The site on this target asks a binder to cover grease without burying charge. One helix of the target presents F33, L37 and L44, but E30, K36 and E40 sit among them. Beside it, a second patch offers L61, I65, P68 and I69, with K64 at its edge. A good side chain here has to fill the space around F33 and I69 and still leave the nearby charges satisfied or in contact with water.

The target was the delta subunit of ATP synthase from Nitrospirota, possibly a single domain of it. The binder was a nanobody, numbered sequentially along the chain shown rather than by an antibody scheme. The structures were modelled, and every verdict on binding is likewise a computed prediction derived from the modelled interface, not a measurement.

Target sequence: MKSRIIAERYASALLNVAKNRGEMENVLGEMTFLKKLLSENPGLKRFLESPHITQEDKNSLVRKILSPILTKTSVNFLLLLVRKYRLLYLTEIIEEYQKVYDAEMSIQRADVTTVFPLDDTLIEKLSNTVERILKKHVKLCFYIDPKIIGGLIIRTPSLIIDGSIRRKLLDMRYTLSSLKVS
Starting binder sequence: QVQLVESGGGLVQAGGSLRLSCAASGNISGFYRMGWYRQTPGSQRELVATIYSTSFSSAGNTNYVDSVKGRFTISGDNAKNTVYLQMSSLKPEDTAVYYCNLVELNLGKLEPYDYWGQGTQVTVSS

In the starting model, the binder's CDR1 laid F31 across target F33, K36, L37 and E40, and its R33 reached I69. CDR2 contributed Y52 and T54 near F33. CDR3 supplied V103, L105, L107 and P112, which ran from I69 and P68 across to N41 and L44. This was the first baseline.

The first step combined three replacements: Y to L at position 52 in CDR2, and N to D at 106 and P to A at 112 in CDR3. Y52 had lain against target E30, F33 and L70, with hydrogen bonds to E30 and to the backbone of I69. P112 had touched P68, and N106 had touched nothing. The trio was predicted to bind better and became the baseline. L52 kept E30 and F33 but gave up both hydrogen bonds, and A112 stayed on P68. Elsewhere E111 formed a salt bridge with K64, V103 reached P68, and L110 reached L61. These new CDR3 contacts may have outweighed the lost hydrogen bonds, though the three changes cannot be separated.

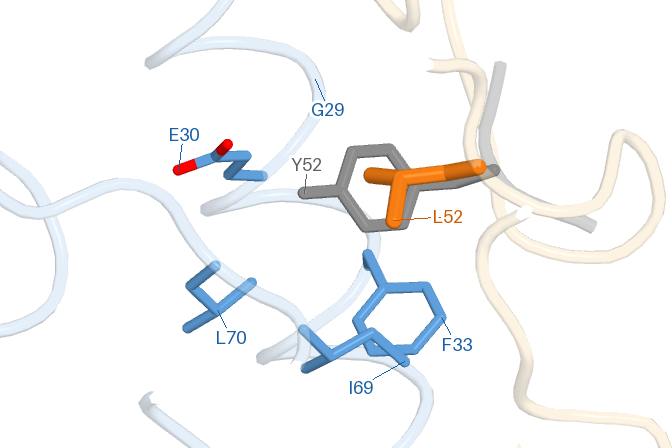
Y to L at position 52, near target residues E30, F33, I69 and L70, with the old side chain in gray, the new one in orange and the target in blue. Each close-up shows one of several predicted models, with close polar atoms joined by dashes; some don't hold up in repeat predictions, and the text doesn't count them.

The next step paired Y to L at position 32 in CDR1 with L to T at 105 in CDR3. Y32 had only grazed target F33 and I69, while L105 had sat against F33, L37 and I69. Together they were predicted to weaken binding greatly, so the baseline stood. L32 made no lasting contact, T105 held only I65, and the binder shifted on the target, with F31 losing K36 and E40. A smaller, more polar threonine probably filled this greasy spot poorly, but the loss belongs to the pair.

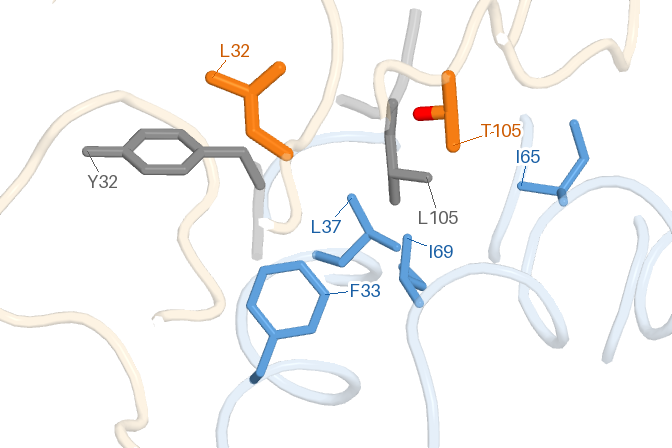
L to T at position 105 and Y to L at position 32, near target residues F33, L37, I65 and I69.

Three replacements followed: S to Q at 53 and F to Y at 56 in CDR2, and E to D at 111 in CDR3. S53 had brushed target F33, F56 had been free of the target, and E111 had held K64 in a salt bridge. The set was predicted to be harmful, and the baseline was kept. Y56 gained contact with K36, but D111 only lay against K64 without the salt bridge. Aspartate carries the same charge on a shorter side chain, which may explain that loss. L105 also let go of F33, and L107 of L37.

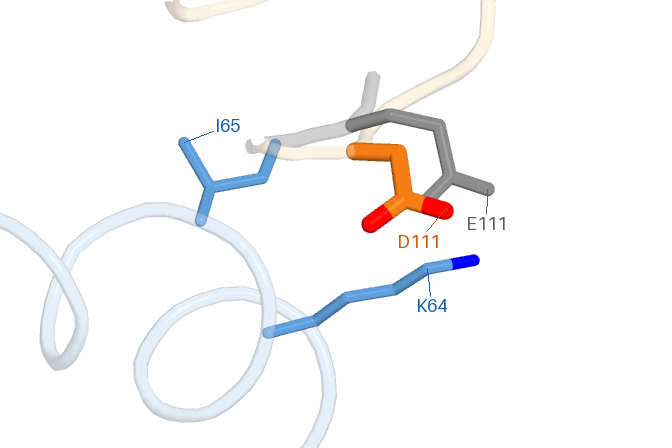
E to D at position 111, near target residues K64 and I65.

The fourth step put T for A at position 59 in CDR2 and F for L at 107 in CDR3. A59 had just skimmed target E25; L107 had rested on L37 and N41. The prediction was much worse binding, and the baseline did not change. On paper the contacts looked no poorer: T59 still skimmed E25, and F107 kept L37 and N41 while adding L44. They do not explain the drop. The bulk of phenylalanine may have been a poor fit, but that is only a guess.

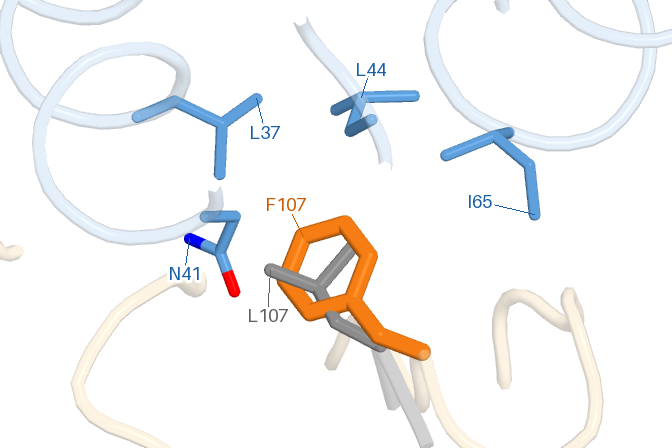
L to F at position 107, near target residues L37, N41, L44 and I65.

F to I at position 31 in CDR1, L to Q at 52 in CDR2 and L to I at 105 in CDR3 were then tried together. F31 had covered target F33, K36, L37 and E40; L52 had covered E30 and F33; L105 had covered F33, L37 and I69. This combination was predicted to be severely harmful and was dropped. The model could not place the binder reliably, so no new contacts can be read. Two of the three changes removed an aromatic ring or a greasy side chain from around F33, a plausible but unproven cause.

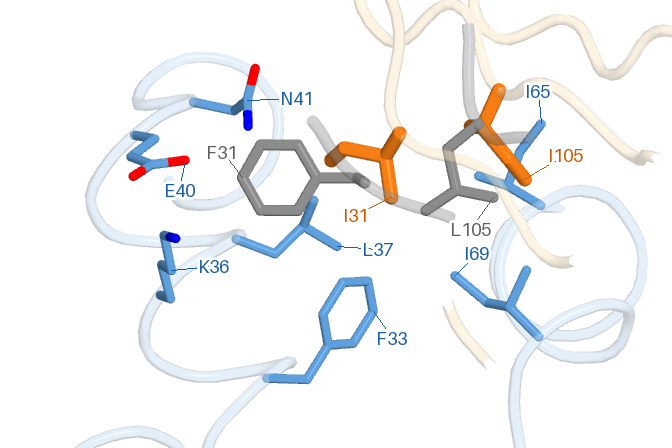
F to I at position 31 and L to I at position 105, near target residues F33, K36, L37, E40, I65 and I69.

Another step stayed within CDR2, with L to R at 52 and S to K at 55. L52 had rested on target E30 and F33, and S55 had touched nothing. Binding was predicted to be far weaker, leaving the baseline in place. R52 did form a salt bridge with E30 and still lay against F33, while K55 found no partner. L105, however, lost F33. The added salt bridge evidently did not compensate in the model, perhaps because a charged group suits the greasy surroundings of F33 badly.

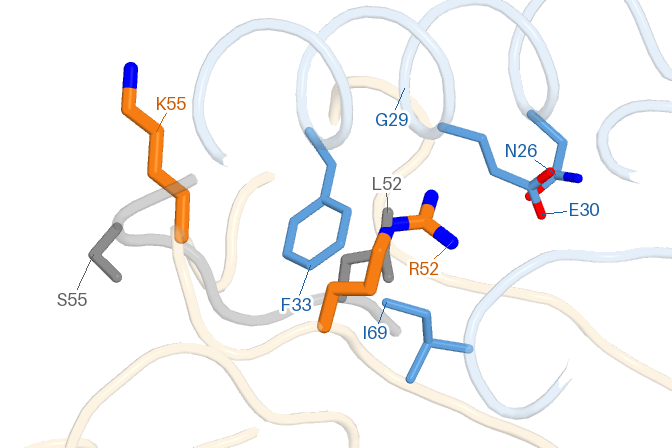
L to R at position 52 and S to K at position 55, near target residues N26, G29, E30, F33 and I69.

Next came S to G at position 55 in CDR2 and D to S at 114, late in CDR3. Neither old residue had touched the target. The pair was predicted to strengthen binding, and it became the new baseline. Neither G55 nor S114 made a contact either, so the interface offers no explanation for the gain.

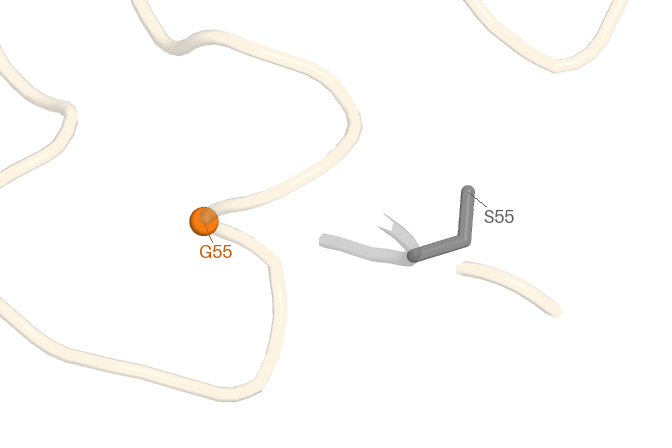
S to G at position 55, with the old binder laid onto the new pose and no target residue close enough to be drawn.

The eighth step joined R to H at position 33 in CDR1, L to V at 52 in CDR2 and L to P at 107 in CDR3. R33 had lain on target I69, L52 on E30 and F33, and L107 on N41. Much weaker binding was predicted, and the baseline remained. Again the model gave no dependable placement, so the new contacts are unknown. All three changes shortened or reshaped a contacting side chain, and any of them could be responsible.

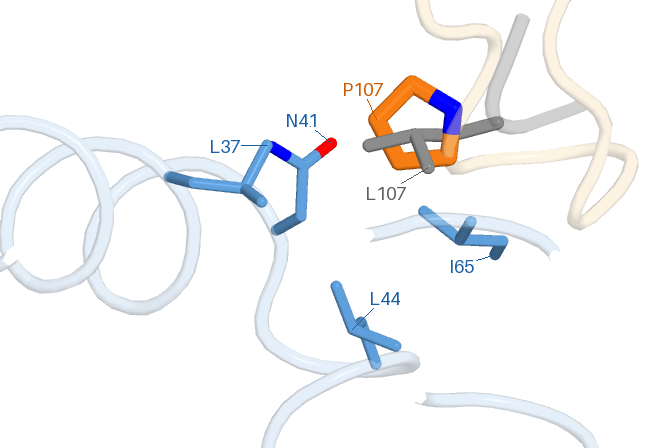
L to P at position 107, near target residues L37, N41, L44 and I65.

Position 52 was then returned from L to Y, alongside T to V at 54, also in CDR2, and S back to D at 114. L52 had covered target E30 and F33, T54 had touched F33, and S114 had touched nothing. The set was predicted to bind worse, so the baseline held. Y52 regained hydrogen bonds to E30 and to the backbone of I69 and spread over I69 and L70; V54 touched F33 and K36. More contacts did not mean a better prediction, and the contacts do not show why.

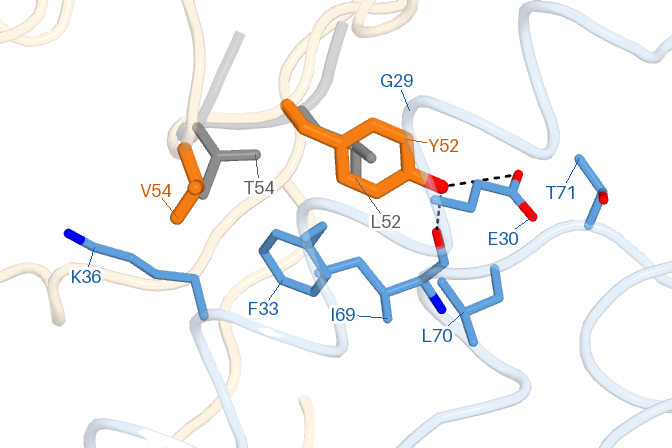
L to Y at position 52 and T to V at position 54, near target residues E30, F33, K36, I69 and L70.

A step in CDR1 changed F to L at position 31 and Y to L at 32. F31 had spanned target F33, K36, L37 and E40, while Y32 had lightly met F33 and I69. The pair was predicted to be very harmful and was not carried forward. L31 kept F33 and L37 but lost K36 and E40, L32 had no lasting contact, and L105 lost F33 and L37. Leucine is greasy but lacks the broad, flat ring of phenylalanine, which may be why it covered less.

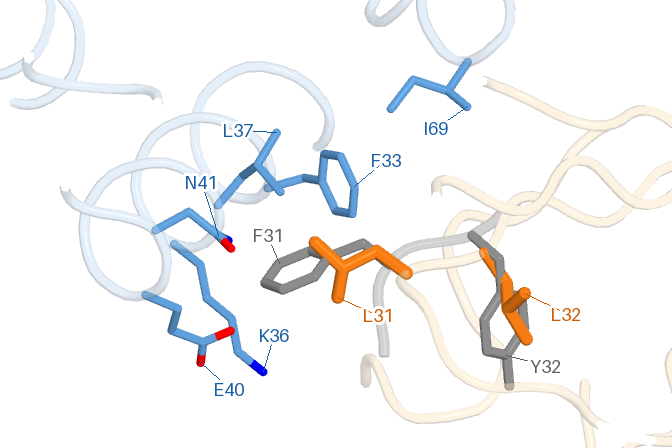
F to L at position 31 and Y to L at position 32, near target residues F33, K36, L37, E40 and I69.

R to L at position 33 in CDR1 was next combined with L to Y at 52. R33 had rested on target I69, and L52 on E30 and F33. Weaker binding was predicted, and the baseline was retained. L33 still rested on I69, and Y52 added I69 with a hydrogen bond to its backbone. In exchange, the backbone of L110 lost its hydrogen bond to K64. Leucine also cannot hydrogen bond through its side chain as arginine can, a possible part of the cost.

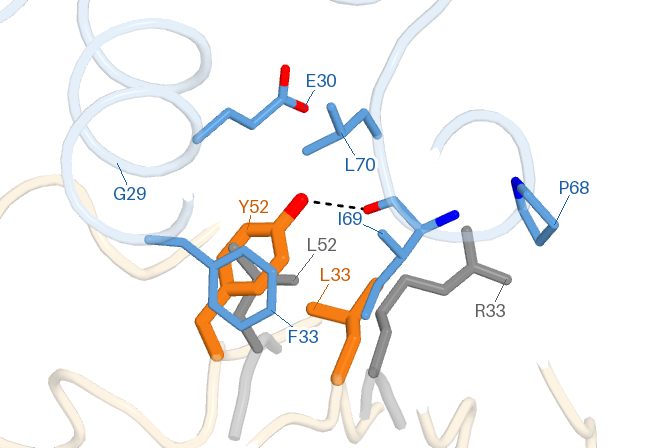
L to Y at position 52 and R to L at position 33, near target residues E30, F33, P68, I69 and L70.

Three CDR3 replacements came together: E to Q at position 104, L to I at 105 and L to I at 110. E104 had been clear of the target; L105 had covered target F33, L37, I65 and I69; L110 had sat on L61 with a backbone hydrogen bond to K64. The trio was predicted to be helpful and became the baseline. Q104 grazed I69, I105 kept all but L37, and I110 kept L61 without the backbone bond. Isoleucine preserved the greasy character at both sites, but the contacts alone do not account for the gain.

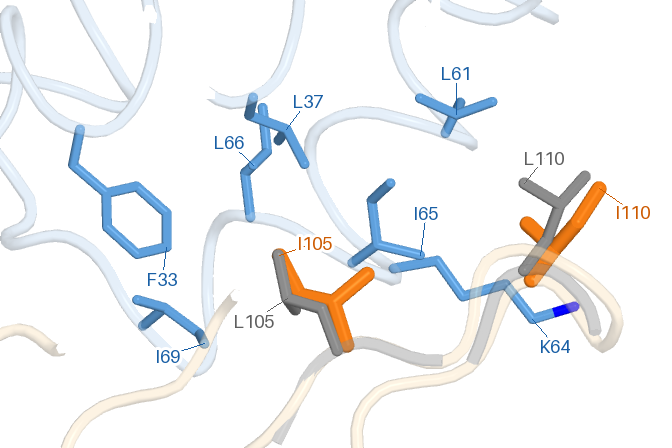
L to I at positions 105 and 110, near target residues F33, L37, L61, K64, I65 and I69.

The following step used L to N at position 52, Q to Y at 104 and I to W at 110. L52 had covered target E30 and F33, Q104 had grazed I69, and I110 had sat on L61. Binding was predicted to be much worse, and the baseline stayed. W110 gained L44 and F47, kept L61 and restored a backbone hydrogen bond to K64. Yet N52 lost E30, Y104 had no lasting contact, and I105 lost F33. Polar asparagine probably served the area around F33 less well than leucine.

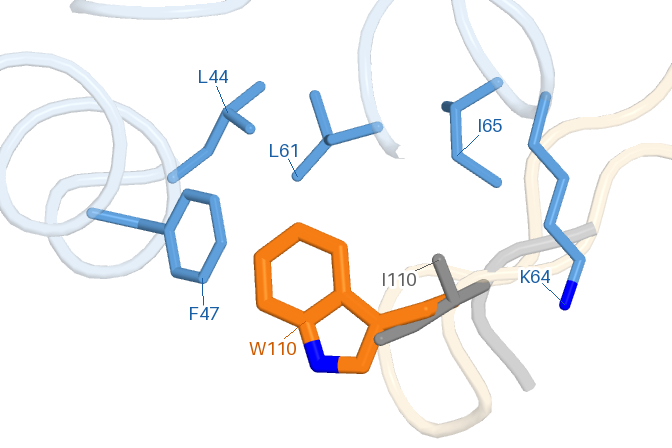
I to W at position 110, near target residues L44, F47, L61, K64 and I65.

L to F at position 52, I back to L at 110 and A to T at 112 made up another step. L52 had covered target E30 and F33, I110 had sat on L61, and A112 had touched P68. The set was predicted to be harmless, roughly level with the baseline, which was not replaced. F52 extended to I69 and L70, and T112 added I65, including a hydrogen bond to its backbone. Against that, R33 lost its hydrogen bond to the backbone of P68, V103 lost P68, and I105 lost I65. Gains and losses may simply have balanced.

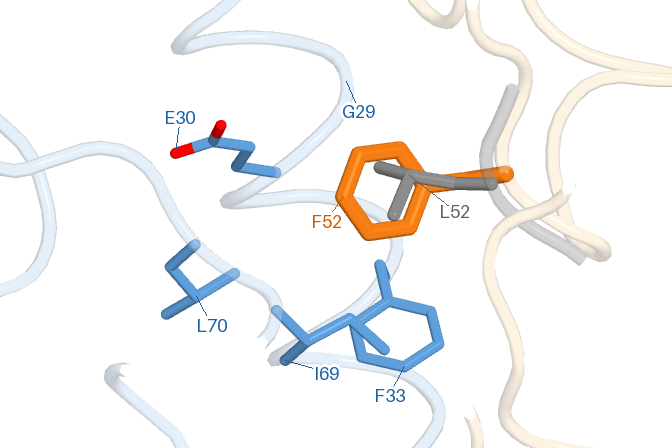
L to F at position 52, near target residues E30, F33, I69 and L70.

The next step replaced T with Y at position 54 in CDR2, and V with E at 103 and A with Q at 112 in CDR3. T54 had touched target F33 and K36, V103 had covered P68 and I69, and A112 had touched P68. The prediction was far weaker binding, so the baseline persisted. Y54 gained a hydrogen bond to E40 but lost F33, Q112 added I65, and E103 merely skimmed P68 and I69. A charged glutamate is a poor match for that greasy pair, which may have contributed.

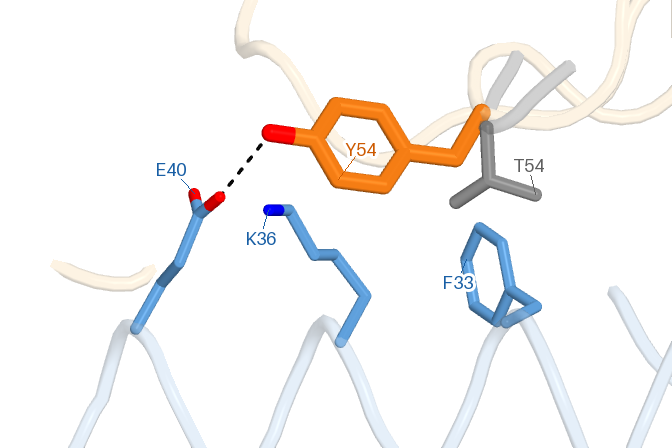
T to Y at position 54, near target residues F33, K36 and E40.

L to S at position 52 was then paired with I to V at 105. L52 had covered target E30 and F33, and I105 had covered F33, I65 and I69. The pair was predicted to be strongly harmful and was set aside. No reliable placement came out of the model, so the new contacts cannot be described. Both replacements reduced greasy bulk near F33, a likely but unconfirmed reason.

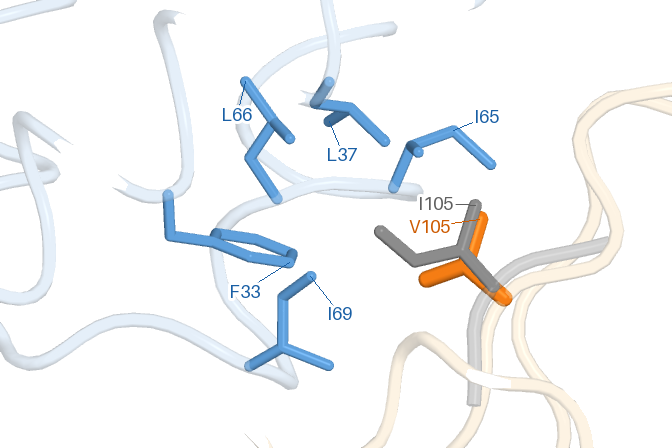
I to V at position 105, near target residues F33, L37, I65 and I69.

Another step brought F to I at position 31, S to I at 53 and V to Q at 103. F31 had spanned target F33, K36, L37 and E40; S53 had brushed F33; V103 had covered P68 and I69. Much worse binding was predicted, and the baseline was unchanged. I31 held only F33, I53 had no lasting contact, and Q103 kept only P68. R33 gained a salt bridge with E30, but I105 lost F33. The smaller, ringless side chain at 31 may have left the helix less covered.

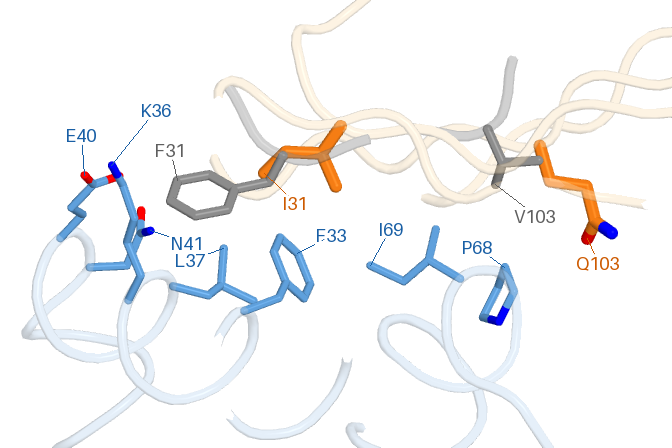
F to I at position 31 and V to Q at position 103, near target residues F33, K36, L37, E40, P68 and I69.

That was the last step. The overall best was the baseline set by the step with Q104, I105 and I110, which also carried L52, D106, A112, G55 and S114 from earlier steps. It was predicted to bind far better than the starting design, with a confidently modelled interface.

Final binder sequence: QVQLVESGGGLVQAGGSLRLSCAASGNISGFYRMGWYRQTPGSQRELVATILSTGFSSAGNTNYVDSVKGRFTISGDNAKNTVYLQMSSLKPEDTAVYYCNLVQIDLGKIEAYSYWGQGTQVTVSS

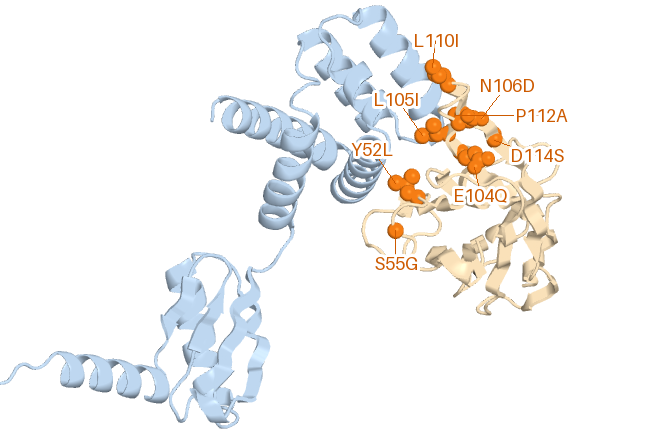
The whole final complex, with the target in pale blue, the binder in pale orange and the side chains that differ from the start as orange spheres.

Taken together, the predictions favor a binder that keeps a broad greasy surface over target F33, I65, P68 and I69, with a few well-placed polar contacts at the rim. At position 31 they favor phenylalanine, which spans F33, K36, L37 and E40; isoleucine and leucine there always came with a large predicted loss, though always alongside other changes. At 52 they favor leucine, with phenylalanine about level in its one combination. Tyrosine made more hydrogen bonds without a better prediction, and sets with polar, charged or smaller residues there all fared far worse.

Position 105 wants a greasy side chain that reaches F33, I65 and I69. Isoleucine was in both a failed set and the best design, so it is workable in the right company; threonine and valine appeared only in sets that did far worse. Position 103 favors valine against P68 and I69, since sets with glutamate or glutamine there fell sharply. At 107 leucine is the safer choice over phenylalanine or proline. At 110 leucine and isoleucine both look acceptable, while tryptophan's extra contacts did not rescue its set.

For polar contacts, the predictions favor arginine at 33, near I69, and glutamate at 111, whose salt bridge with K64 was lost with aspartate. Small alanine at 112 suits P68, and threonine may be tolerated. What to avoid is trading greasy cover around F33 for a new charge or hydrogen bond, or counting contacts as proof of improvement. Because the replacements were tested in groups, these remain preferences to test one at a time.